Student: The target is the RNase H type-1 domain-containing protein.
Target sequence: MQKVDVFIQTTAKGPVIKKHTAYMYVLKIVINGKEFIRNGKGTLENVTENQATLQAIIHALMRFHENCEIRINTSCEHVLNSCRNAWPQQWEKAGWTKANGKEVKNADLWQQYLNVSCGHVISWSDSAHEFTKYMEYELKKMEESWTK
Starting binder sequence: DEDEYEELLSNIIIDDFDYEFSEKDDENFLKNYGEDYEKVSKEIEEKGLTSPRDIVRFFYRNYTSYDIPFSGISFETFVFHFLRIYLRYLEELR

This is the structural model for those sequences.
């Protein structure tokens, strides 16, 4: 199974405020010791940090047409913790209802995530990485283009 | 041997572009390629393909740059937009 690193960043801040947001992902693929770097970017209307992060992950994983061993890097605590605890899988089994009877927020995005992630071996990280400053710079440029 | 690496990479991911999206791109895609979208989506539905990777493999096995029914968009870009819209359609059926 091919090993891939996926790095996720967005301009969204916090889980509550919805705003016009940019996201970016970077794919790092190593084939026979040679690194291949690919990226994707986008803008989203009226989204929270959780929503923007999920969209970025979904778009990154949509690019794959082989099952891979994927390490996903994100600083979004809710997404990171939810995935590390396998909560999305549990929510799906429970019909997207929490134990207290309330609906799981963003169930549609979580279902999309489960669809695109199925078949991969996924691990998670939140550490600083070699693309952090590059991605911050690119995202800032995108944000400045619409907030003059 | 860069041709060999390009082939290996294209077997793993949809490659050879840097994507920049806005949500308006879905509307523009359907406006410009809606008939092509409908044709392909019927084929995929008839074959019962619901996995993102099976859908992408279907494109690579059944459609090539020579068979792309539309100008002004790359094969890889069409596949990405198609997948994004079709996966949302599948979720709405649930």
């Amino acid at each position: 199974m091919q090993k891939v690193d996926v790095f996720i960043q967005t301009t969204a801040k916090g889980p509550v405020i919805k705003k016009h947001t940019a996201y970016m992902y970077v794919l790092k693929i190593v084939i026979n010791g040679k690194e291949f770097i690919r990226n994707g970017k986008g803008t989203l209307e009226n989204v929270t940090e959780n929503q923007a992060t999920l969209q970025a992950i979904i778009h990154a994983l949509m690019r794959f047409h082989e099952n891979c061993e994927i390490r996903i890097n994100t600083s979004c605590e809710h997404v990171l913790n939810s995935c590390r605890n396998a909560w999305p899988q549990q929510w799906e089994k429970a019909g997207w209802t929490k134990a207290n009877g309330k609906e799981v927020k963003n169930a549609d995005l979580w279902q999309q995530y489960l669809n695109v992630s199925c078949g991969h071996v996924i691990s998670w990280s939140d550490s600083a990485h070699e693309f952090t400053k590059y991605m911050e710079y690119e995202l800032k440029k995108m944000e400045e283009s619409w907030t003059k | 041997d860069e041709d060999e690496y390009e082939e290996l990479l294209s077997n793993i991911i949809i490659d050879d572009f840097d994507y920049e999206f806005s949500e308006k791109d879905d509307e523009n895609f359907l406006k410009n390629y809606g008939e092509d979208y409908e044709k392909v989506s019927k084929e995929i539905e008839e074959k019962g393909l619901t996995s993102p990777r099976d859908i992408v493999r279907f494109f690579y096995r059944n459609y090539t740059s020579y068979d792309i029914p539309f100008s002004g968009i790359s094969f890889e870009t069409f596949v990405f937009h198609f997948l994004r819209i079709y996966l949302r359609y599948l979720e709405e059926l649930r």
All structures and outcomes here are computed, not measured: each effect comes from comparing how a structure prediction model scores the interfaces. Round one is F21L + R84Q, in a loop and in helix 4 of the binder. What do the old residues touch, and how does the pair fare?

Tutor: The binder's Phe21 pairs backbone to backbone with the target's Lys41 and Thr43. Its Arg84 hydrogen-bonds to the target's His59 and lies against Met62. The pair is predicted to be damaging, so the parent sequence stays as it is. The model settles on no reliable placement for either new side chain. Leu lacks the aromatic ring and Gln lacks the positive charge, and either loss could matter; the round cannot separate them.

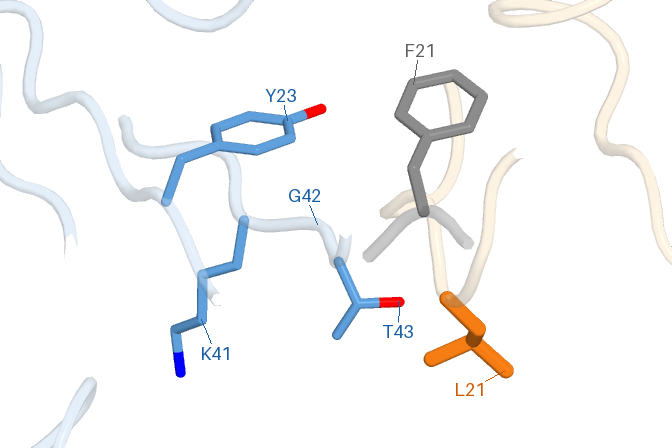
F21L, with the old side chain in gray, the new one in orange and the target's Tyr23, Lys41, Gly42 and Thr43 in blue. Throughout, dashed lines are the polar contacts of just the one model drawn; a bond that most other predictions lack is treated as absent in the text.

Student: Next is I13Q + R53Q. Position 13 is in the loop after helix 1, and position 53 is in helix 3.

Tutor: Ile13 sits among the target's Leu27, Ile29, Arg63 and Phe64, and its backbone hydrogen-bonds to His65. The Arg53 side chain reaches much further: it hydrogen-bonds to Asn67, His120 and the backbone of Val116 and Cys118, and it packs against His65, Glu66 and His120. The calculation strongly disfavors this pair, and the parent is kept. No new contacts can be read with confidence. Probably polar Gln suits the greasy surroundings of position 13 poorly, while at 53 it is shorter than Arg and uncharged. How the harm divides is unknown.

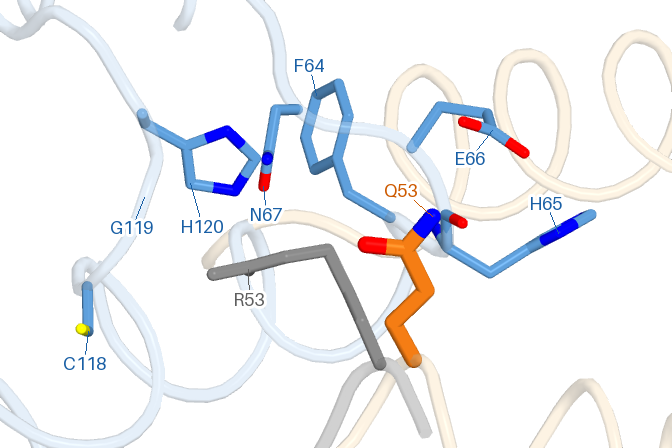
R53Q laid onto the earlier design's pose, near the target's Phe64, His65, Glu66, Asn67, Cys118, Gly119 and His120.

Student: Position 13 comes up again in I13T + E20Y. What does Glu20 do?

Tutor: Glu20 is a loop residue resting on the target's Lys41 and Met142. Ile13 still fills the spot by Leu27, Ile29, Arg63 and Phe64. Together the substitutions are predicted to be severely damaging, and the parent does not change. The variant's contacts are too uncertain to interpret. Thr is smaller and more polar than Ile, and Tyr gives up the negative charge that Glu holds near Lys41. Both are plausible causes, and neither is isolated.

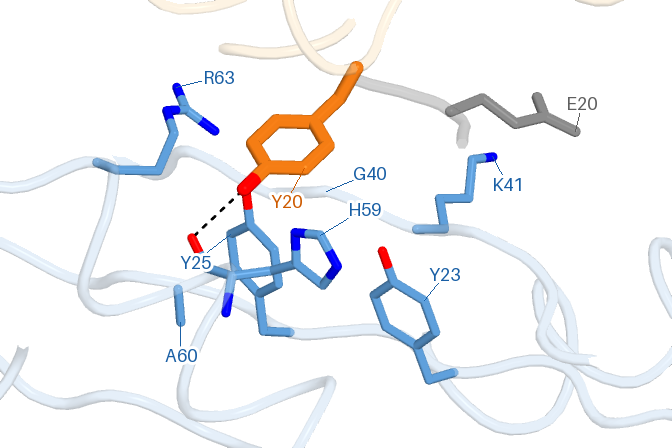
E20Y beside the target's Tyr23, Tyr25, Gly40, Lys41, His59, Ala60 and Arg63.

Student: Now a single substitution, F80G, in helix 4.

Tutor: Phe80 lies across the target's His59, Met62 and Arg63. Replacing it with Gly is predicted to be highly damaging, so the parent sequence carries on without it. The model gives no trustworthy pose, but the likely reason is simple: Gly has no side chain with which to cover those three residues.

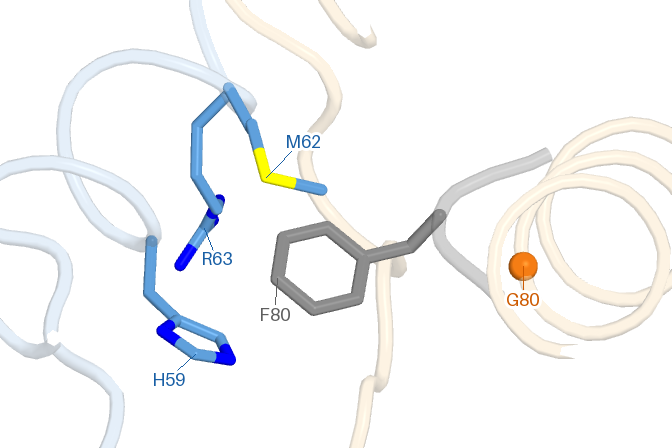
F80G beside the target's His59, Met62 and Arg63.

Student: V56K is also a lone substitution, in helix 3. What is Val56 near?

Tutor: It packs against the target's His65. Lys here is strongly disfavored by the calculation, and Val56 stays. Where the Lys would settle is unclear. A reasonable inference is that a long, positively charged side chain is a poor stand-in for a small, neutral one at this spot.

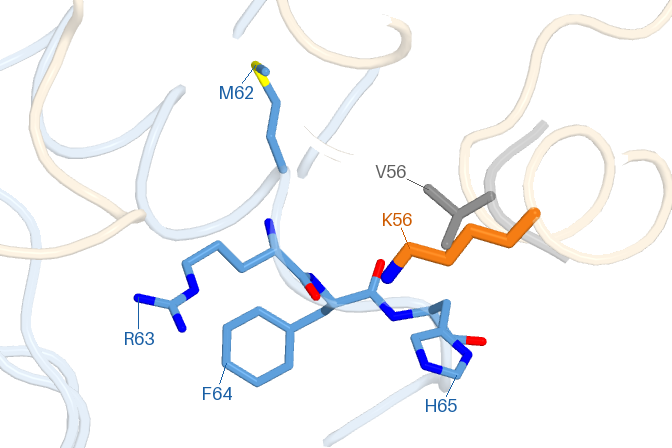
V56K laid onto the earlier design's pose, near the target's Met62, Arg63, Phe64 and His65.

Student: Then I14V + E23S, one in the loop after helix 1 and one in helix 2.

Tutor: Ile14 is tied to the target's Arg63 twice over, through backbone hydrogen bonds and through side-chain packing. Glu23 packs on Leu44 and Glu45, and its side chain hydrogen-bonds to the backbone of Glu45. The pair is predicted to be damaging and is not carried forward. No dependable new contacts emerge. Both replacements are smaller than the originals, so lost reach is a fair guess, though the two effects stay tangled.

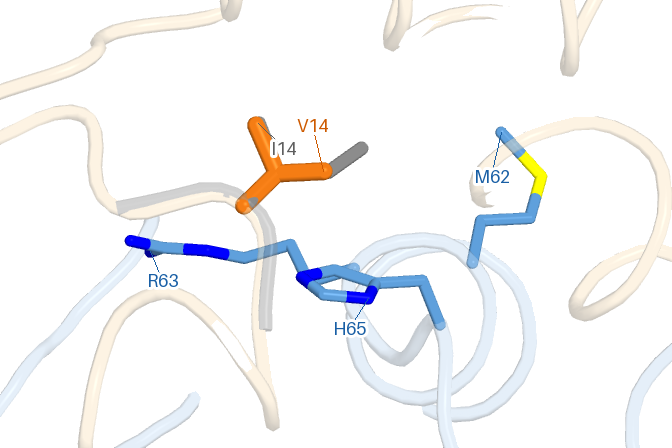
I14V beside the target's Met62, Arg63 and His65.

Student: F17I + R53Y returns to position 53, this time with an aromatic residue.

Tutor: Phe17, in a loop, packs on the target's Arg63. Arg53 has the broad set of contacts described earlier, from His65 to His120. This combination too is disfavored by the calculation, and the parent stands. The variant's pose is not reliable enough to list contacts. Tyr lacks Arg's positive charge and has less capacity for hydrogen bonding, which may be why it cannot replace Arg, but F17I may share the blame.

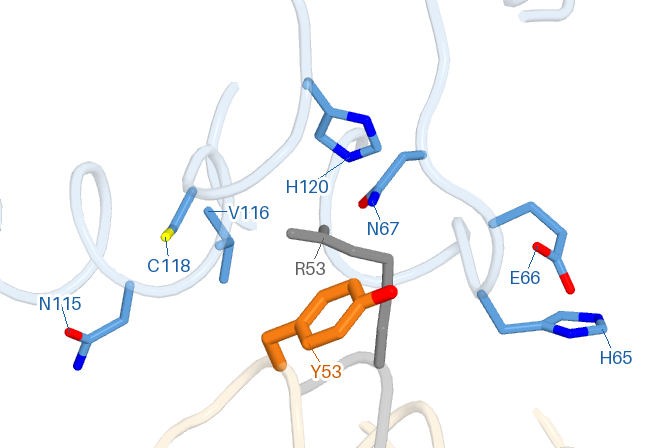
R53Y laid onto the earlier design's pose, near the target's His65, Glu66, Asn67, Asn115, Val116, Cys118 and His120.

Student: P52I + F80M touches helix 3 and helix 4. What is there beforehand?

Tutor: Pro52 packs on the target's Asn115 and Val116, while Phe80 covers His59, Met62 and Arg63. The pair is predicted to be advantageous, and it becomes the new parent sequence. Ile52 now reaches Met62 and His65 as well as Val116, whereas Met80 keeps only Arg63. Elsewhere, the binder's Asp16 gains a backbone hydrogen bond to Arg63 and Arg53 a salt bridge with Glu66, while Phe17 and Glu20 each lose a contact. The wider nonpolar contact of Ile52 may help, but neither substitution can claim the credit alone.

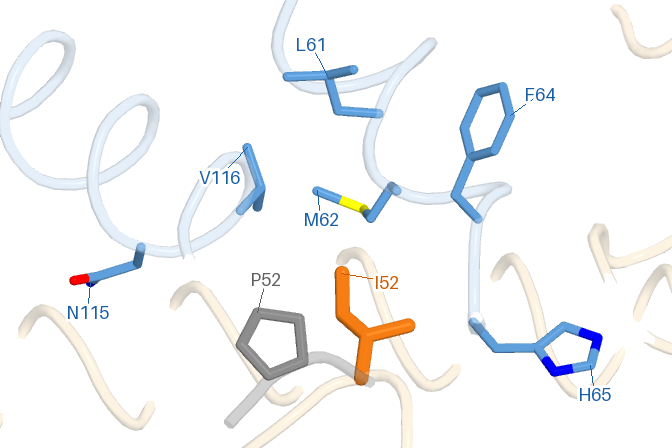
P52I beside the target's Leu61, Met62, Phe64, His65, Asn115 and Val116.

Student: On that new parent, S22P changes a loop residue. Does Ser22 do much?

Tutor: Very little directly; it only grazes the target's Thr43. Even so, Pro is predicted to be severely damaging, and Ser22 remains. No confident pose is available for the variant, and so slight a contact does not explain so large an effect. The cause may lie in the backbone, since Pro is rigid and lacks the backbone N–H, and its neighbor Phe21 pairs with the target through its backbone.

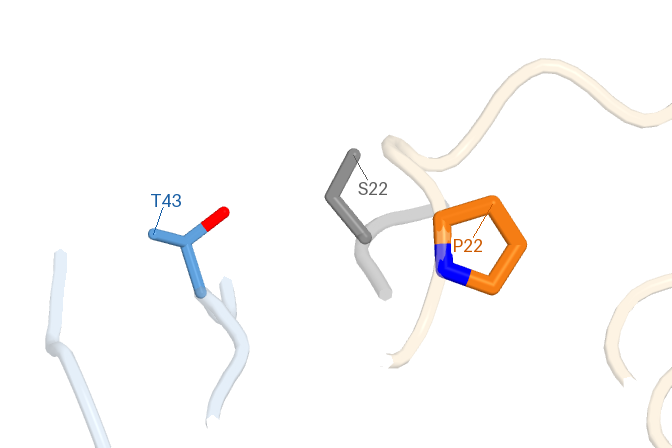
S22P laid onto the earlier design's pose, near the target's Thr43.

Student: L83K is in helix 4. What about Leu83?

Tutor: In this parent it makes only glancing contact with the target's Met62. The calculation puts Lys far behind, so Leu83 is retained. The new side chain has no reliable position. Placing a charge beside nonpolar Met62 is probably unfavorable, although the faint original contact does not account for the size of the drop.

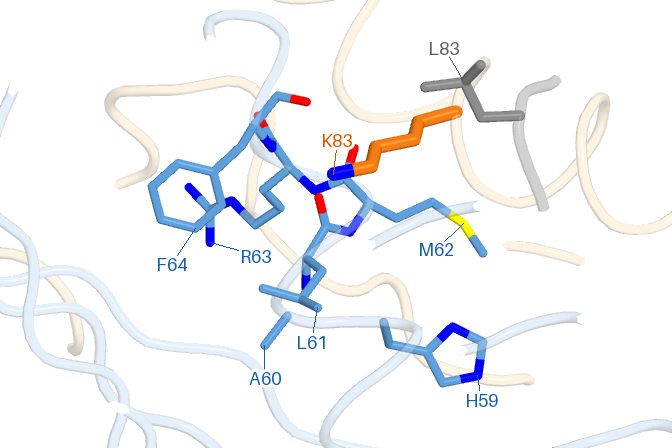
L83K laid onto the earlier design's pose, near the target's His59, Ala60, Leu61, Met62, Arg63 and Phe64.

Student: I14T + D18N puts a different residue at 14 and alters another loop position.

Tutor: Ile14 still holds the target's Arg63 through its backbone and side chain, and Asp18 only brushes Asn39. The pair is predicted to be strongly damaging, leaving the parent unchanged. Its contacts cannot be read with confidence. Thr is more polar than Ile and offers less nonpolar surface for packing, which may contribute. D18N also removes a negative charge, and its share is unknown.

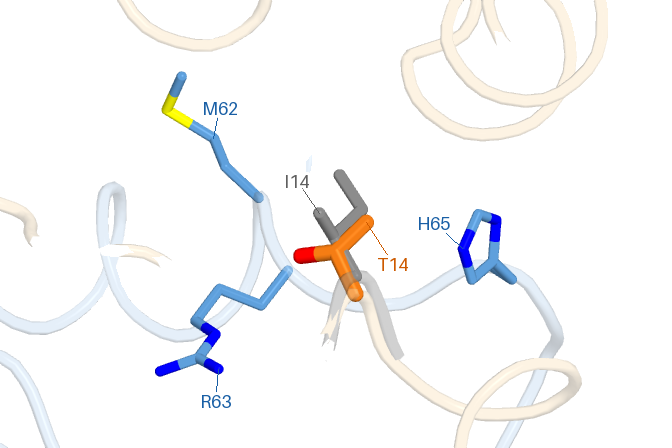
I14T beside the target's Met62, Arg63 and His65.

Student: F21Y keeps the ring at position 21 and adds a hydroxyl group. What does Phe21 contact in this parent?

Tutor: Its backbone pairs with the target's Lys41, and no side-chain packing stands out. Tyr is predicted to be highly advantageous, and it joins the parent sequence. The backbone pairing now includes Thr43 as well as Lys41, and the side chain packs on Leu44 and His59. Glu23 also packs on Leu44 and Glu45, and the backbone of Thr50 bonds to Asn115. There are costs: Arg53 and Arg57 lose salt bridges with Glu66, and Ile52 loses His65. The fuller contact around Tyr21 is the likeliest source of the gain.

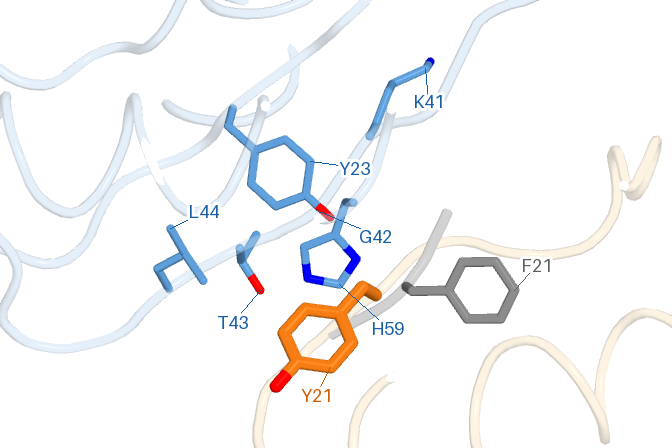
F21Y beside the target's Tyr23, Lys41, Gly42, Thr43, Leu44 and His59.

Student: Y19L + S51D changes two loop residues. Are they at the interface?

Tutor: Barely. Tyr19 has no steady contact with the target, and Ser51 just grazes Asn115. Yet the pair is predicted to be severely damaging, and the parent is kept. Leu19 gains packing on Arg63, while Asp51 touches nothing steadily. In helix 1, Asp3 and Glu6 pick up polar contacts with Lys34 and Asn32, but Tyr5 loses Lys34 and Phe36, and Leu8 loses Ile31. That lost packing may matter, but the mixed contacts do not fully explain the result.

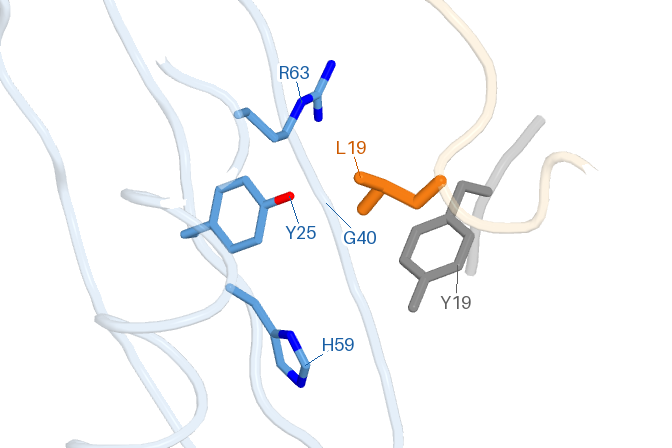
Y19L beside the target's Tyr25, Gly40, His59 and Arg63.

Student: I14W + Y21L tries a much larger residue at 14 and takes the ring away from 21.

Tutor: Ile14 keeps its backbone and packing contacts with the target's Arg63. Tyr21 pairs with Lys41 and Thr43 and packs on Leu44 and His59. The calculation heavily disfavors the combination, so both residues stay. Neither new side chain is placed reliably. Trp may be too bulky for position 14, and Leu cannot supply an aromatic ring at 21; the round does not say which counts more.

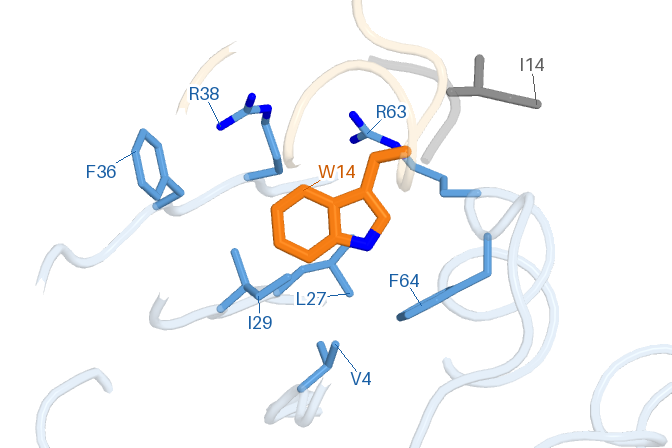
I14W beside the target's Val4, Leu27, Ile29, Phe36, Arg38, Arg63 and Phe64.

Student: L87S is a single substitution in helix 4. What does Leu87 cover?

Tutor: It packs on the target's Gln112, Asn115 and Val116. Ser is predicted to be very damaging, and Leu87 is kept. The new residue only skims Met62 and Gln112. Packing by Tyr21 on His59 and by Glu23 on Leu44 also disappears, as does the backbone hydrogen bond from Ile52 to Asn115. Ser is small and polar, so it probably cannot replace the nonpolar surface of Leu.

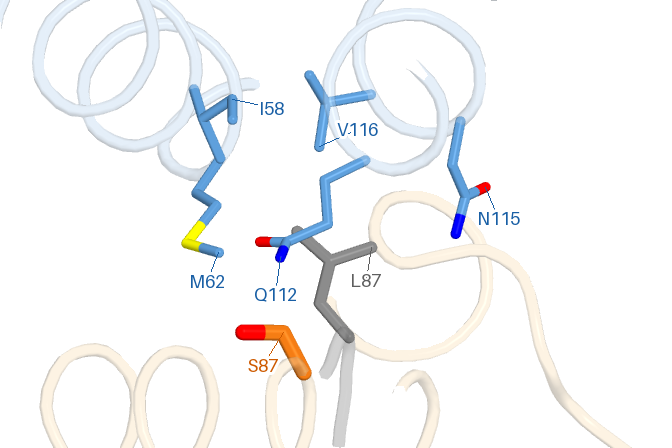
L87S beside the target's Ile58, Met62, Gln112, Asn115 and Val116.

Student: Y21A tests position 21 by itself, with Tyr21 in the contacts you just described.

Tutor: Yes, backbone pairing with the target's Lys41 and Thr43, and packing on Leu44 and His59. Ala is predicted to be severely damaging, and the parent sequence holds. The variant has no dependable pose. Since nothing else changes, the loss belongs to this position, most likely because Ala is too small to provide the packing of the Tyr ring.

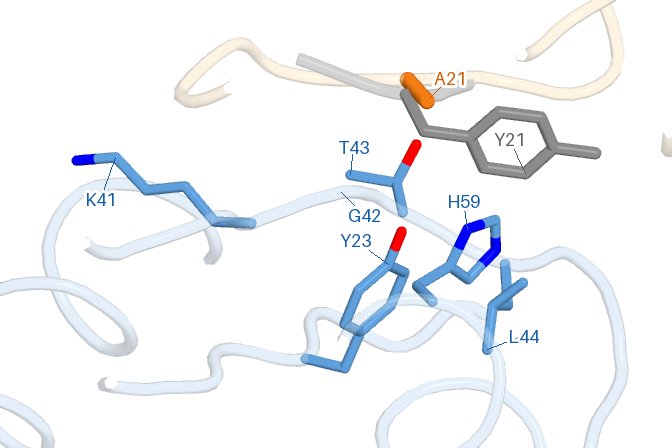
Y21A beside the target's Tyr23, Lys41, Gly42, Thr43, Leu44 and His59.

Student: V56N + E91V goes back to position 56 and adds a change in helix 4.

Tutor: Val56 packs on the target's His65, and Glu91 packs on Asp108, Gln111 and Gln112. The pair is predicted to be advantageous and enters the parent sequence. The Asn56 side chain hydrogen-bonds to His65 and to the backbone of Met62, Arg63 and Phe64, and it still packs on His65. Val91 touches the same three residues as Glu did, without a negative charge near Asp108. The new hydrogen bonds are a likely contributor, but the two substitutions are not separated.

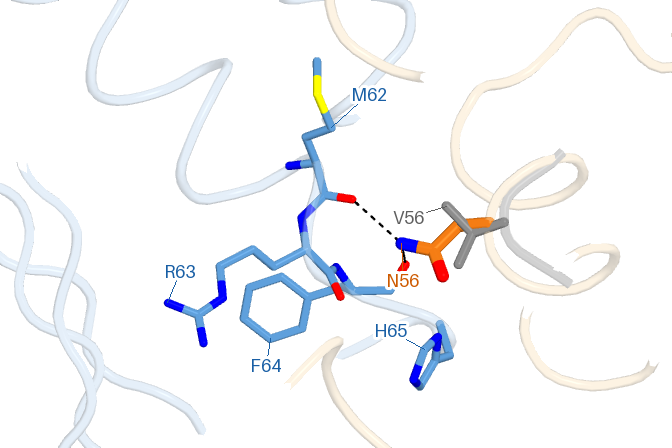
V56N beside the target's Met62, Arg63, Phe64 and His65.

Student: Where does that leave the parent sequence?

Tutor: It is the best design overall, predicted to be far better than the start, and it carries F21Y + P52I + V56N + F80M + E91V.
Final binder sequence: DEDEYEELLSNIIIDDFDYEYSEKDDENFLKNYGEDYEKVSKEIEEKGLTSIRDINRFFYRNYTSYDIPFSGISFETFVMHFLRIYLRYLVELR

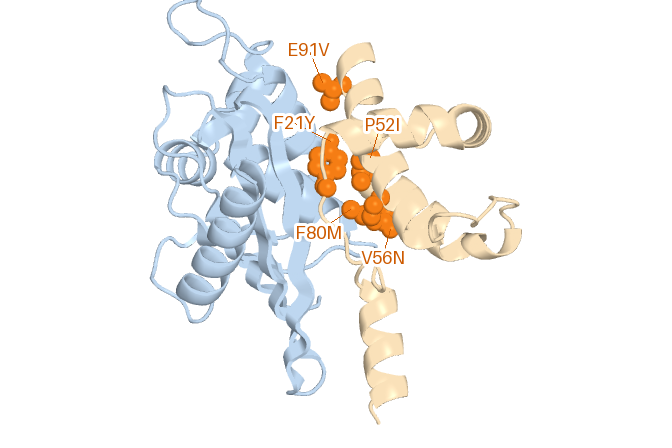
The whole final complex, with the target in pale blue, the binder in pale orange and the side chains that differ from the start as orange spheres.

Student: So what does this target want from a binder?

Tutor: The predictions favor an aromatic residue at 21, with Tyr best: Ala alone fails badly, and Leu fails in both pairs that include it. They favor nonpolar side chains at 83 and 87, where Lys and Ser, respectively, are costly. At 80, Gly is ruled out, while Met is accepted alongside Ile52.

Position 56 seems to want a compact, neutral residue. Asn can hydrogen-bond there, though its gain is shared with Val91, and Lys is strongly disfavored. Arg53 looks worth keeping for its many polar contacts, and Ile13 and Ile14 for their nonpolar packing, but every test of those three came with a second substitution. In helix 1, Tyr5, Leu8 and Leu9 pack on the target's Ile31, a nonpolar patch that suits them, although none of them is substituted directly.

What to avoid is Pro at 22, charge beside Met62, and small residues where a side chain has to cover the target. Positions 19 and 51 also call for caution: they hardly touch the target, yet changing them together is predicted to be severely damaging.